# Binder design against a plant cytochrome c oxidase subunit

The target is a cytochrome c oxidase subunit from Mesangiospermae, and the binder is an 85-residue minibinder.

Target sequence: MDEIELKTAPVDFRFPTTNQSRHCFTRYIEFHRCVASKGEEAGECDKFAKYYRSLCPGEWVDKWNEQRESGTFAGPL

Starting binder sequence: SMREMKKEKLVRRFRDMMNFVRALVQMFQQFGLLSKEEQRKYLREYEEIGKNIIKEMEENGFKEEAEEARKELEEFFKEMFEKVQ

Backbone model:
Amino acid sequence: MDEIELKTAPVDFRFPTTNQSRHCFTRYIEFHRCVASKGEEAGECDKFAKYYRSLCPGEWVDKWNEQRESGTFAGPL
Amino acid sequence: SMREMKKEKLVRRFRDMMNFVRALVQMFQQFGLLSKEEQRKYLREYEEIGKNIIKEMEENGFKEEAEEARKELEEFFKEMFEKVQ
Repeated sequence: MDEIELKTAPVDFRFPTTNQSRHCFTRYIEFHRCVASKGEEAGECDKFAKYYRSLCPGEWVDKWNEQRESGTFAGPL
Repeated sequence: SMREMKKEKLVRRFRDMMNFVRALVQMFQQFGLLSKEEQRKYLREYEEIGKNIIKEMEENGFKEEAEEARKELEEFFKEMFEKVQ
């Protein structure tokens, strides 16, 4: 019964449809894959950044960025 | 020095990749937008990227950092794959 609720993101004025959500999320992943692979300053990653910024609600990106920043790796590095 | 800056950039890139993957796994669990196979595919891709960063550390003579990163990579991705199984 609850699978539909889990599949649809909470609706508000900034949340896209399920297909748009998957596309947004994929572009965000691809941007960070590019950065990890090529380095933060690589111009090759700019297109991925433009894609996810145009597709993703700002609130989601802010939340995801906060999760990245708070997930500090505790290793000696 | 240029050598020390290069080391710091490689270590930061490795750490930032690890931090992103931890957040990514949390996002996988929260949203349910991707199949388990897609989730594992991304984890494998990121693990390979981590191995390549370590290879760059080795190629530049940063052997201590590379050895430490290798141990951390193995333990970290074991944990991440367990979470998405």

Every structure and every binding outcome below was computed by a model, and none should be taken as a laboratory result.

## 1. N19S/L34P

The N19S/L34P variant of the binder was predicted to lose a great deal of affinity. In the template, N19 on helix 1 lay against target G71, T72 and F73 and hydrogen-bonded to the backbone of F73, while L34, in the loop after that helix, covered target F25. The variant gave no reliable placement on the target, so its new contacts could not be read. Proline restricts the backbone and serine is shorter than asparagine, but the two replacements came together and neither could be blamed alone. The template stayed as it was.

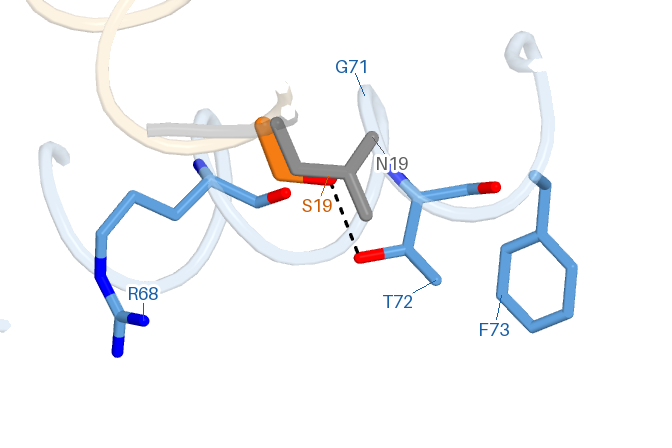
Close-up of N19S near target residues R68, G71, T72 and F73, with the old side chain in gray, the new one in orange and the target in blue. Here and below, any dashes link polar atoms that lie close in one sampled model; the text goes by what most predictions agree on, which may be fewer bonds.

## 2. R13S

Should R13S be adopted, the target would, by prediction, be held far more weakly. R13, near the start of helix 1, reached the backbone of target A36 with a hydrogen bond and rested against the same residue. With serine there, the model settled on no dependable pose. A likely reason is reach: serine is polar too, but much shorter than arginine. The replacement was dropped.

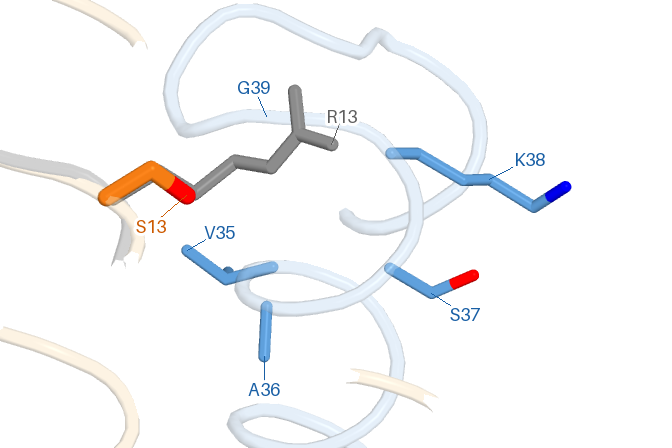
Close-up of R13S, laid onto the earlier design's pose, near target residues V35, A36, S37, K38 and G39.

## 3. I49L

Here was the predicted call for I49L: binding was down, though not drastically. I49 on helix 2 sat against target A36 and S37. Leucine kept S37 but exchanged A36 for target R33. Elsewhere, binder N19 lost its contact with target T72, E65 with L77 and E68 with P76. Both side chains are nonpolar and equal in size, so the difference probably lay in their branching, and hence their shape. I49 was kept.

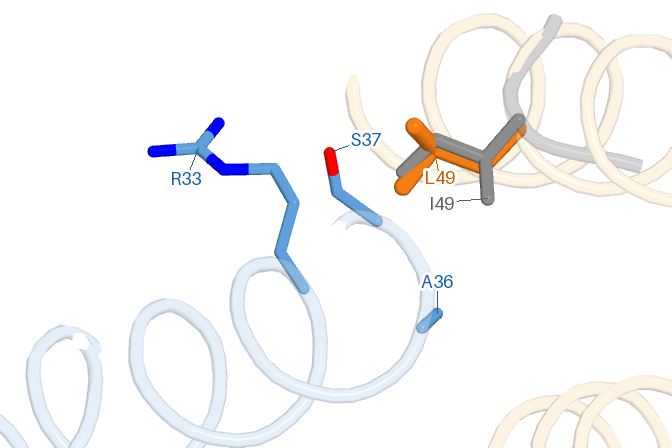
Close-up of I49L near target residues R33, A36 and S37.

## 4. D16Y

Against the template, the D16Y variant was predicted to win on affinity. D16 on helix 1 had stood close to target E40, an acid beside an acid. Tyrosine removed that clash of charge, hydrogen-bonded to target H32 and lay against V35 and A36. There was a price: binder V11 and E65 lost contact with target L77, and E68 with P76. The gain plausibly came from swapping a repelled charge for a large aromatic ring that can also hydrogen-bond. D16Y was carried forward into the template.

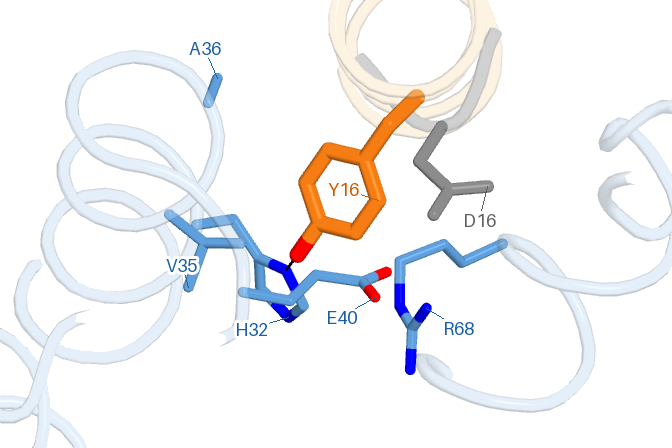
Close-up of D16Y near target residues H32, V35, A36, E40 and R68.

## 5. Y42D

The Y42D variant of the binder was predicted to lose affinity heavily. Y42 on helix 2 covered target I29. Aspartate gave up that contact and formed a salt bridge with target R33 instead. Binder K41 no longer sat close to R33, and Y46 lost its contact with target H32. The new salt bridge evidently did not make up for the loss in the model, perhaps because a small charged group is a poor partner for isoleucine. Y42 stayed.

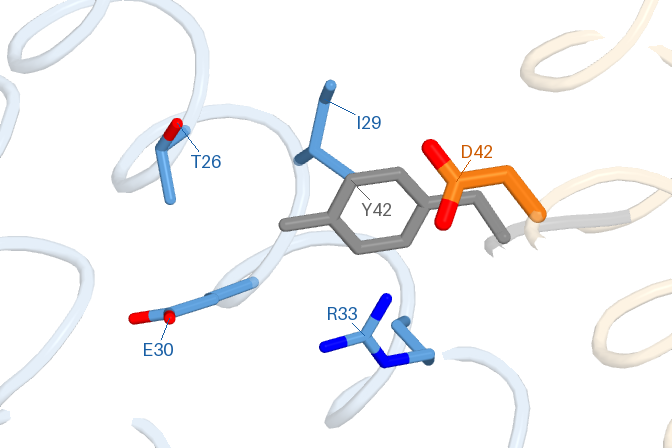
Close-up of Y42D near target residues T26, I29, E30 and R33.

## 6. I53M

Should I53M be adopted, the target would be held far more weakly, according to the prediction. I53, further along helix 2, made only marginal contact with target A36. Methionine touched A36 more firmly, and no other contact was seen to change. The contacts therefore do not explain the result; if anything, they point the other way. The template kept I53.

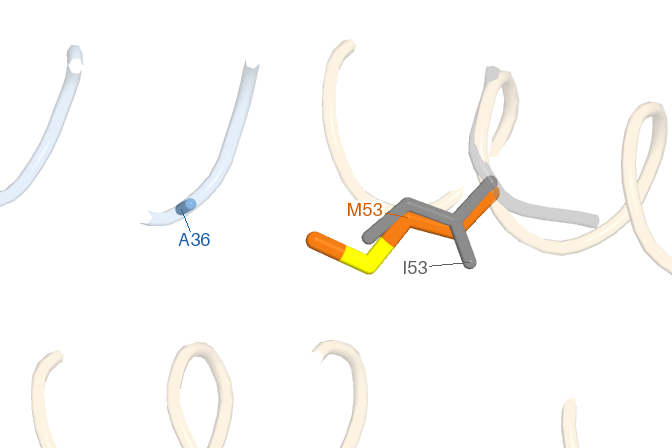
Close-up of I53M near target residue A36.

## 7. N19V

Here was the predicted call for N19V: binding was down by a plain margin. In the current template, N19 hydrogen-bonded to the backbone of target G71 and lay against G71 and T72. Valine kept none of this and only grazed target R68. Its side chain cannot hydrogen-bond, which probably left the polar backbone of this target loop without a partner. N19 was retained.

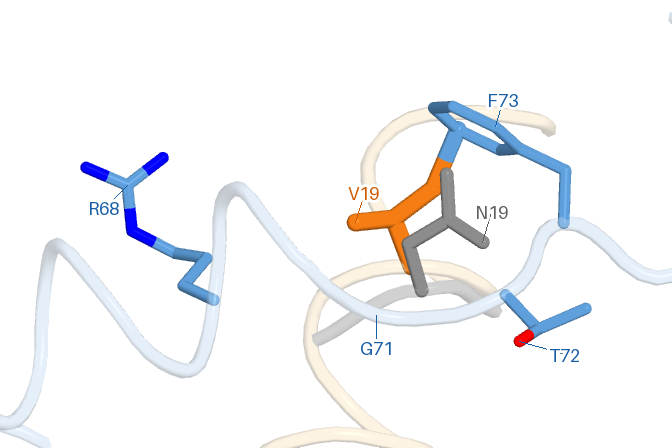
Close-up of N19V near target residues R68, G71, T72 and F73.

## 8. F20Q

Against the template, the F20Q variant was predicted to lose on affinity by a wide margin. F20, midway along helix 1, pressed its ring against target Y28, H32 and R68. With glutamine the model found no trustworthy pose. Glutamine is polar and has no ring, so it was probably a poor substitute among these partners. F20 remained.

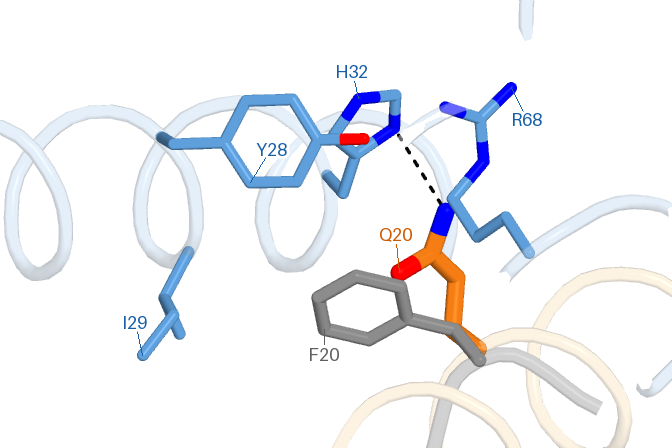
Close-up of F20Q near target residues Y28, I29, H32 and R68.

## 9. L34M

The L34M variant of the binder was predicted to keep its affinity, with no clear difference either way. L34, in the loop between helices 1 and 2, touched target R22 and F25. Methionine held on to F25 and let go of R22. On helix 2, binder K41 moved away from target R33, and Y46 lost H32. Both side chains are nonpolar, which may be why the exchange cost so little. The template was left with L34.

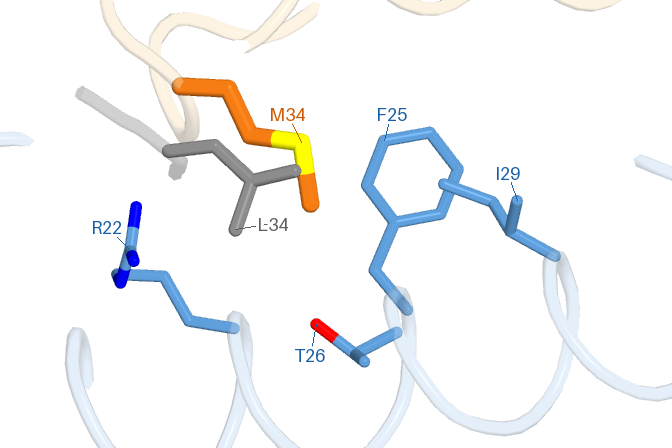
Close-up of L34M near target residues R22, F25, T26 and I29.

## 10. F20Y/M27V

Should F20Y/M27V be adopted, the target would be held far more weakly, by the model's estimate. Both positions are on helix 1. F20 sat against target Y28, H32 and R68, and M27 against F25, Y28, W64 and Q67. The variant had no confident placement, so the new contacts are unknown. Tyrosine adds a polar group and valine is smaller than methionine; either change, or both, could have done the harm. Neither was taken up.

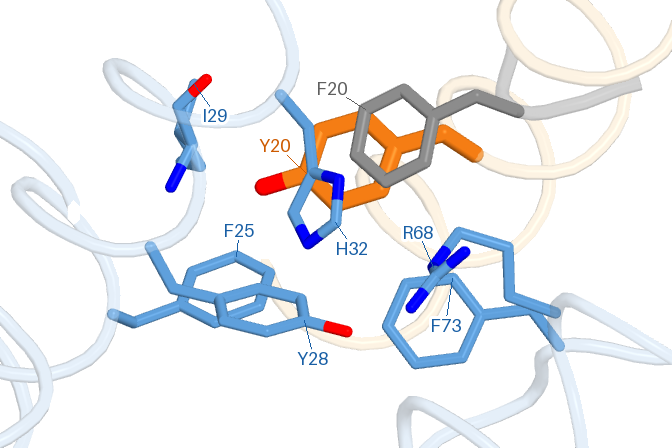
Close-up of F20Y near target residues F25, Y28, I29, H32, R68 and F73.

## 11. K41H

Here was the predicted call for K41H: binding was flat. K41, at the start of helix 2, stood near target R33, positive beside positive. Histidine had no lasting contact with the target. Binder E65 gained a contact with target L77, while I49 lost one with R33. Relieving the like charge brought no visible benefit, so that repulsion was probably minor. K41 stayed in the template.

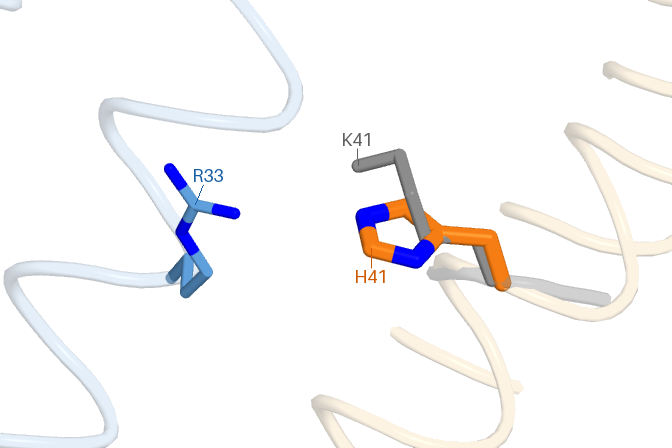
Close-up of K41H near target residue R33.

## 12. E82R

Against the template, the E82R variant was predicted to win on affinity. E82 lies near the end of helix 3 and had no lasting contact with the target; neither did the arginine that replaced it. The one recorded change was at a distance, where binder R22 on helix 1 came to rest against target F73. That is thin evidence, and the contacts do not really explain the gain. E82R joined D16Y in the template.

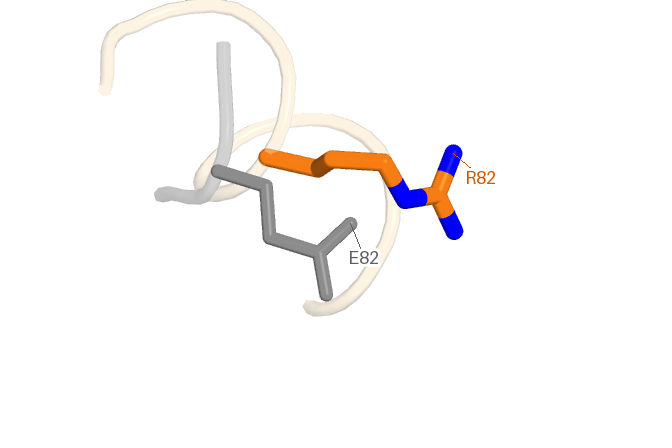
Close-up of E82R, with no target residue close enough to be drawn.

## 13. L34E

The L34E variant of the binder was predicted to lose affinity severely. Glutamate at this loop position still touched target F25 but lost R22. Nearby, binder L33 lost its contact with target S21 and its backbone hydrogen bond to R22, and on helix 1 R13 came away from A36. A charged group is a poor match for the phenylalanine that the nonpolar leucine had covered, which may be the cause. L34 was kept.

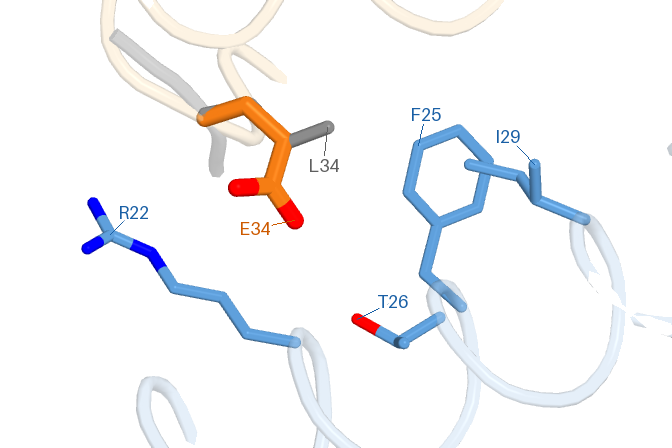
Close-up of L34E near target residues R22, F25, T26 and I29.

## 14. Y16D

Should Y16D be adopted, the target would be held more weakly, the model predicted. This replacement undid the earlier D16Y. Y16 hydrogen-bonded to target H32 and lay against V35, A36 and E40; aspartate had no lasting contact at all. Binder R13 also lost G39, and R22 lost F73. Gains by F14 on target L77, M18 on F73 and N19 on the F73 backbone did not compensate. Tested in both directions, position 16 favored the aromatic residue, and Y16 stayed.

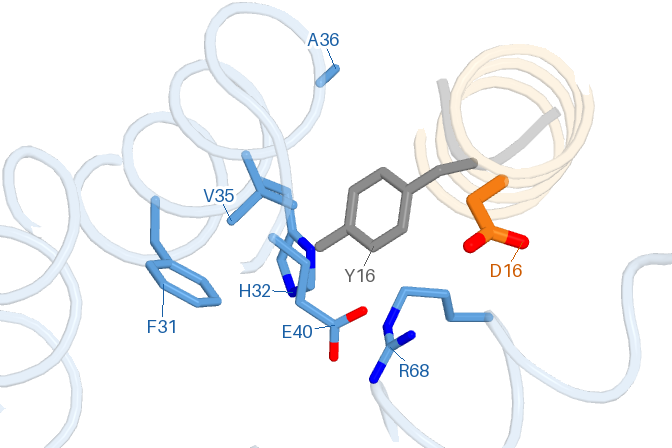
Close-up of Y16D near target residues F31, H32, V35, A36, E40 and R68.

## 15. F31Q/Y46F

Here was the predicted call for F31Q/Y46F: binding was up. F31, at the end of helix 1, lay against target W64; glutamine kept that contact and added a hydrogen bond to W64. On helix 2, Y46 had hydrogen-bonded to the backbone of target I29 and R33 and touched I29, H32 and R33. Phenylalanine gave up the hydrogen bonds and H32 but kept I29 and R33. Binder F14 regained L77, N19 regained its bond to the F73 backbone, and A23 lost Q67. The new bond to W64 may have helped, but the pair was never separated. Both replacements entered the template.

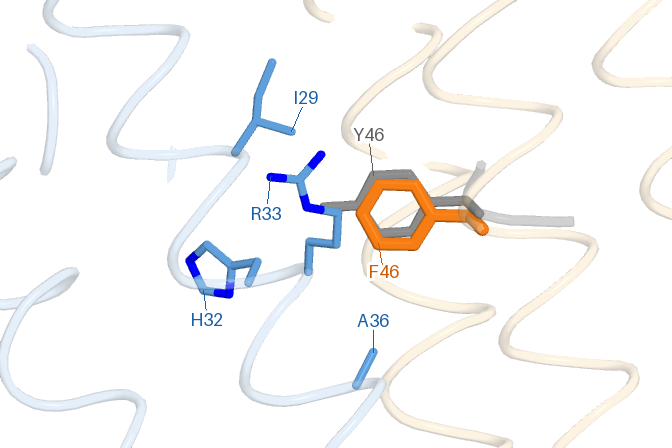
Close-up of Y46F near target residues I29, H32, R33 and A36.

## 16. L24F

Against the template, the L24F variant was predicted to lose on affinity. L24 on helix 1 sat against target F25 and I29, and phenylalanine met the same two residues. What disappeared was the hydrogen bond between binder Q31 and target W64. Phenylalanine is bulkier than leucine, and fitting it in may have disturbed the neighborhood. L24 stayed.

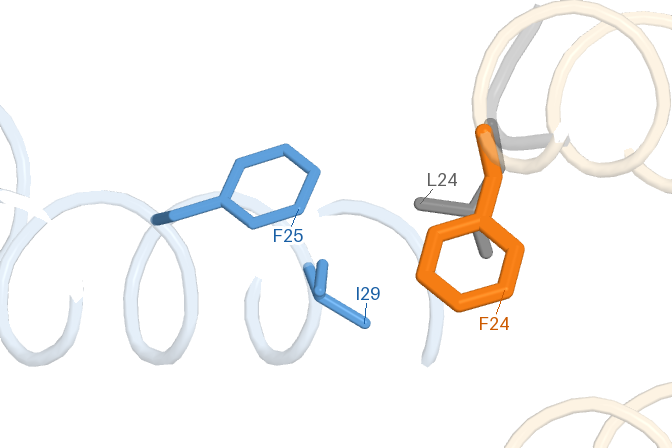
Close-up of L24F near target residues F25 and I29.

## 17. F20K/E68N

The F20K/E68N variant of the binder was predicted to lose affinity by a large margin. F20 touched target I29, H32 and R68. Lysine kept H32 and R68, but set its positive charge beside that of R68. On helix 3, E68 had only grazed target P76 and L77, and asparagine touched nothing lastingly. Binder F14 and R15 lost L77, and N19 lost its bond to the F73 backbone; E45 gained a contact with R33. The like charge at position 20 is a plausible cause, though the pairing leaves some doubt. Neither replacement was adopted.

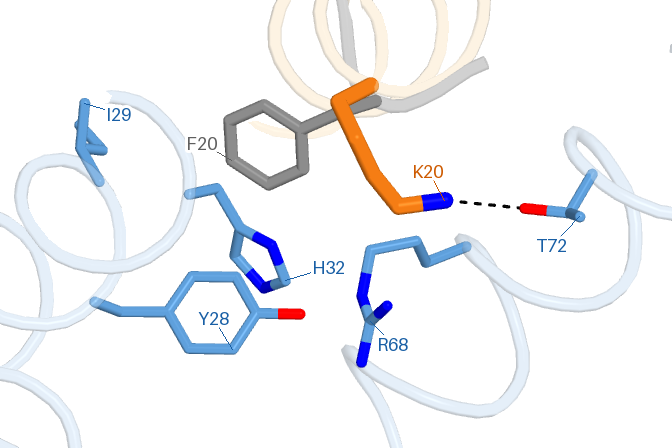
Close-up of F20K near target residues Y28, I29, H32, R68 and T72.

## 18. R13D/I53K

Should R13D/I53K be adopted, the target would be held about equally tightly, by prediction. R13 bonded to the backbone of target A36 and lay against A36, S37 and G39; aspartate merely grazed A36 and G39. On helix 2, I53 had barely met A36, whereas lysine hydrogen-bonded to the backbone of S37 and rested against it. Binder Y16 also gained E40. The lysine's new contacts may have offset the arginine's lost ones, but the pair was not split. The template was unchanged.

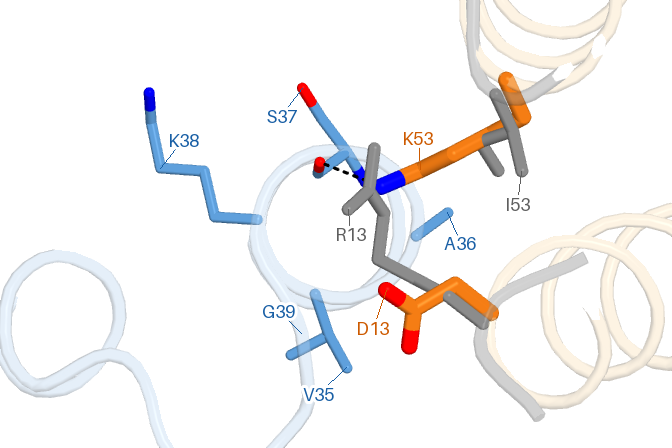
Close-up of R13D and I53K near target residues V35, A36, S37, K38 and G39.

## The final design

The best design carried D16Y, E82R, F31Q and Y46F, and was predicted to bind far better than the starting binder.

Final binder sequence: SMREMKKEKLVRRFRYMMNFVRALVQMFQQQGLLSKEEQRKYLREFEEIGKNIIKEMEENGFKEEAEEARKELEEFFKEMFRKVQ

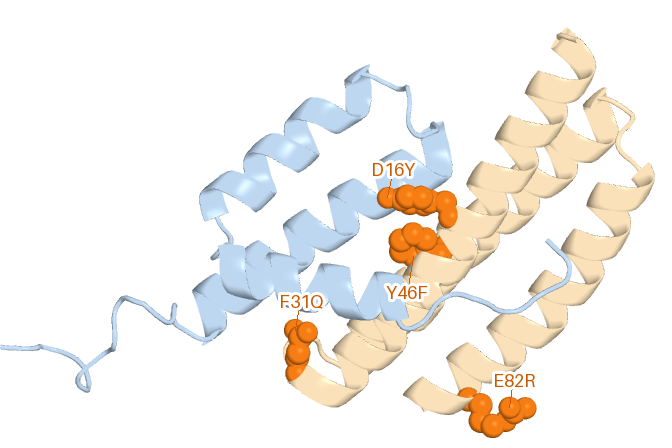
The whole final complex, with the target in pale blue, the binder in pale orange and the side chains that differ from the start as orange spheres.

## What this target wants from a binder

The predictions favor a binder whose first helix carries most of the interface. At position 20, they favor phenylalanine against target I29, H32 and R68: glutamine did badly alone, and tyrosine and lysine did badly in pairs. Position 16 suits tyrosine, which meets H32, V35 and A36, and not an acid near E40. Position 19 suits asparagine, which can bond to the backbone of the G71–F73 loop; valine cannot.

Around target F25 and I29, nonpolar side chains are favored. Position 34 accepted leucine or methionine but not glutamate, and position 24 preferred leucine to the bulkier phenylalanine. On helix 2, tyrosine at 42 should stay over I29, since a salt bridge to R33 did not replace it, and isoleucine at 49 suited A36 and S37 better than leucine.

Other lessons are less certain. Arginine at 13 looked important when serine replaced it, yet aspartate was tolerated alongside I53K. Position 53 did poorly with methionine for no visible reason. Glutamine at 31 and phenylalanine at 46 are favored only as a pair, and arginine at 82 helped without touching the target.

The things to avoid, then, are charge placed against the nonpolar patch, like charges beside E40 or R68, and the loss of hydrogen bonds to the target's loop backbone. The like charge between K41 and R33 seemed to matter little.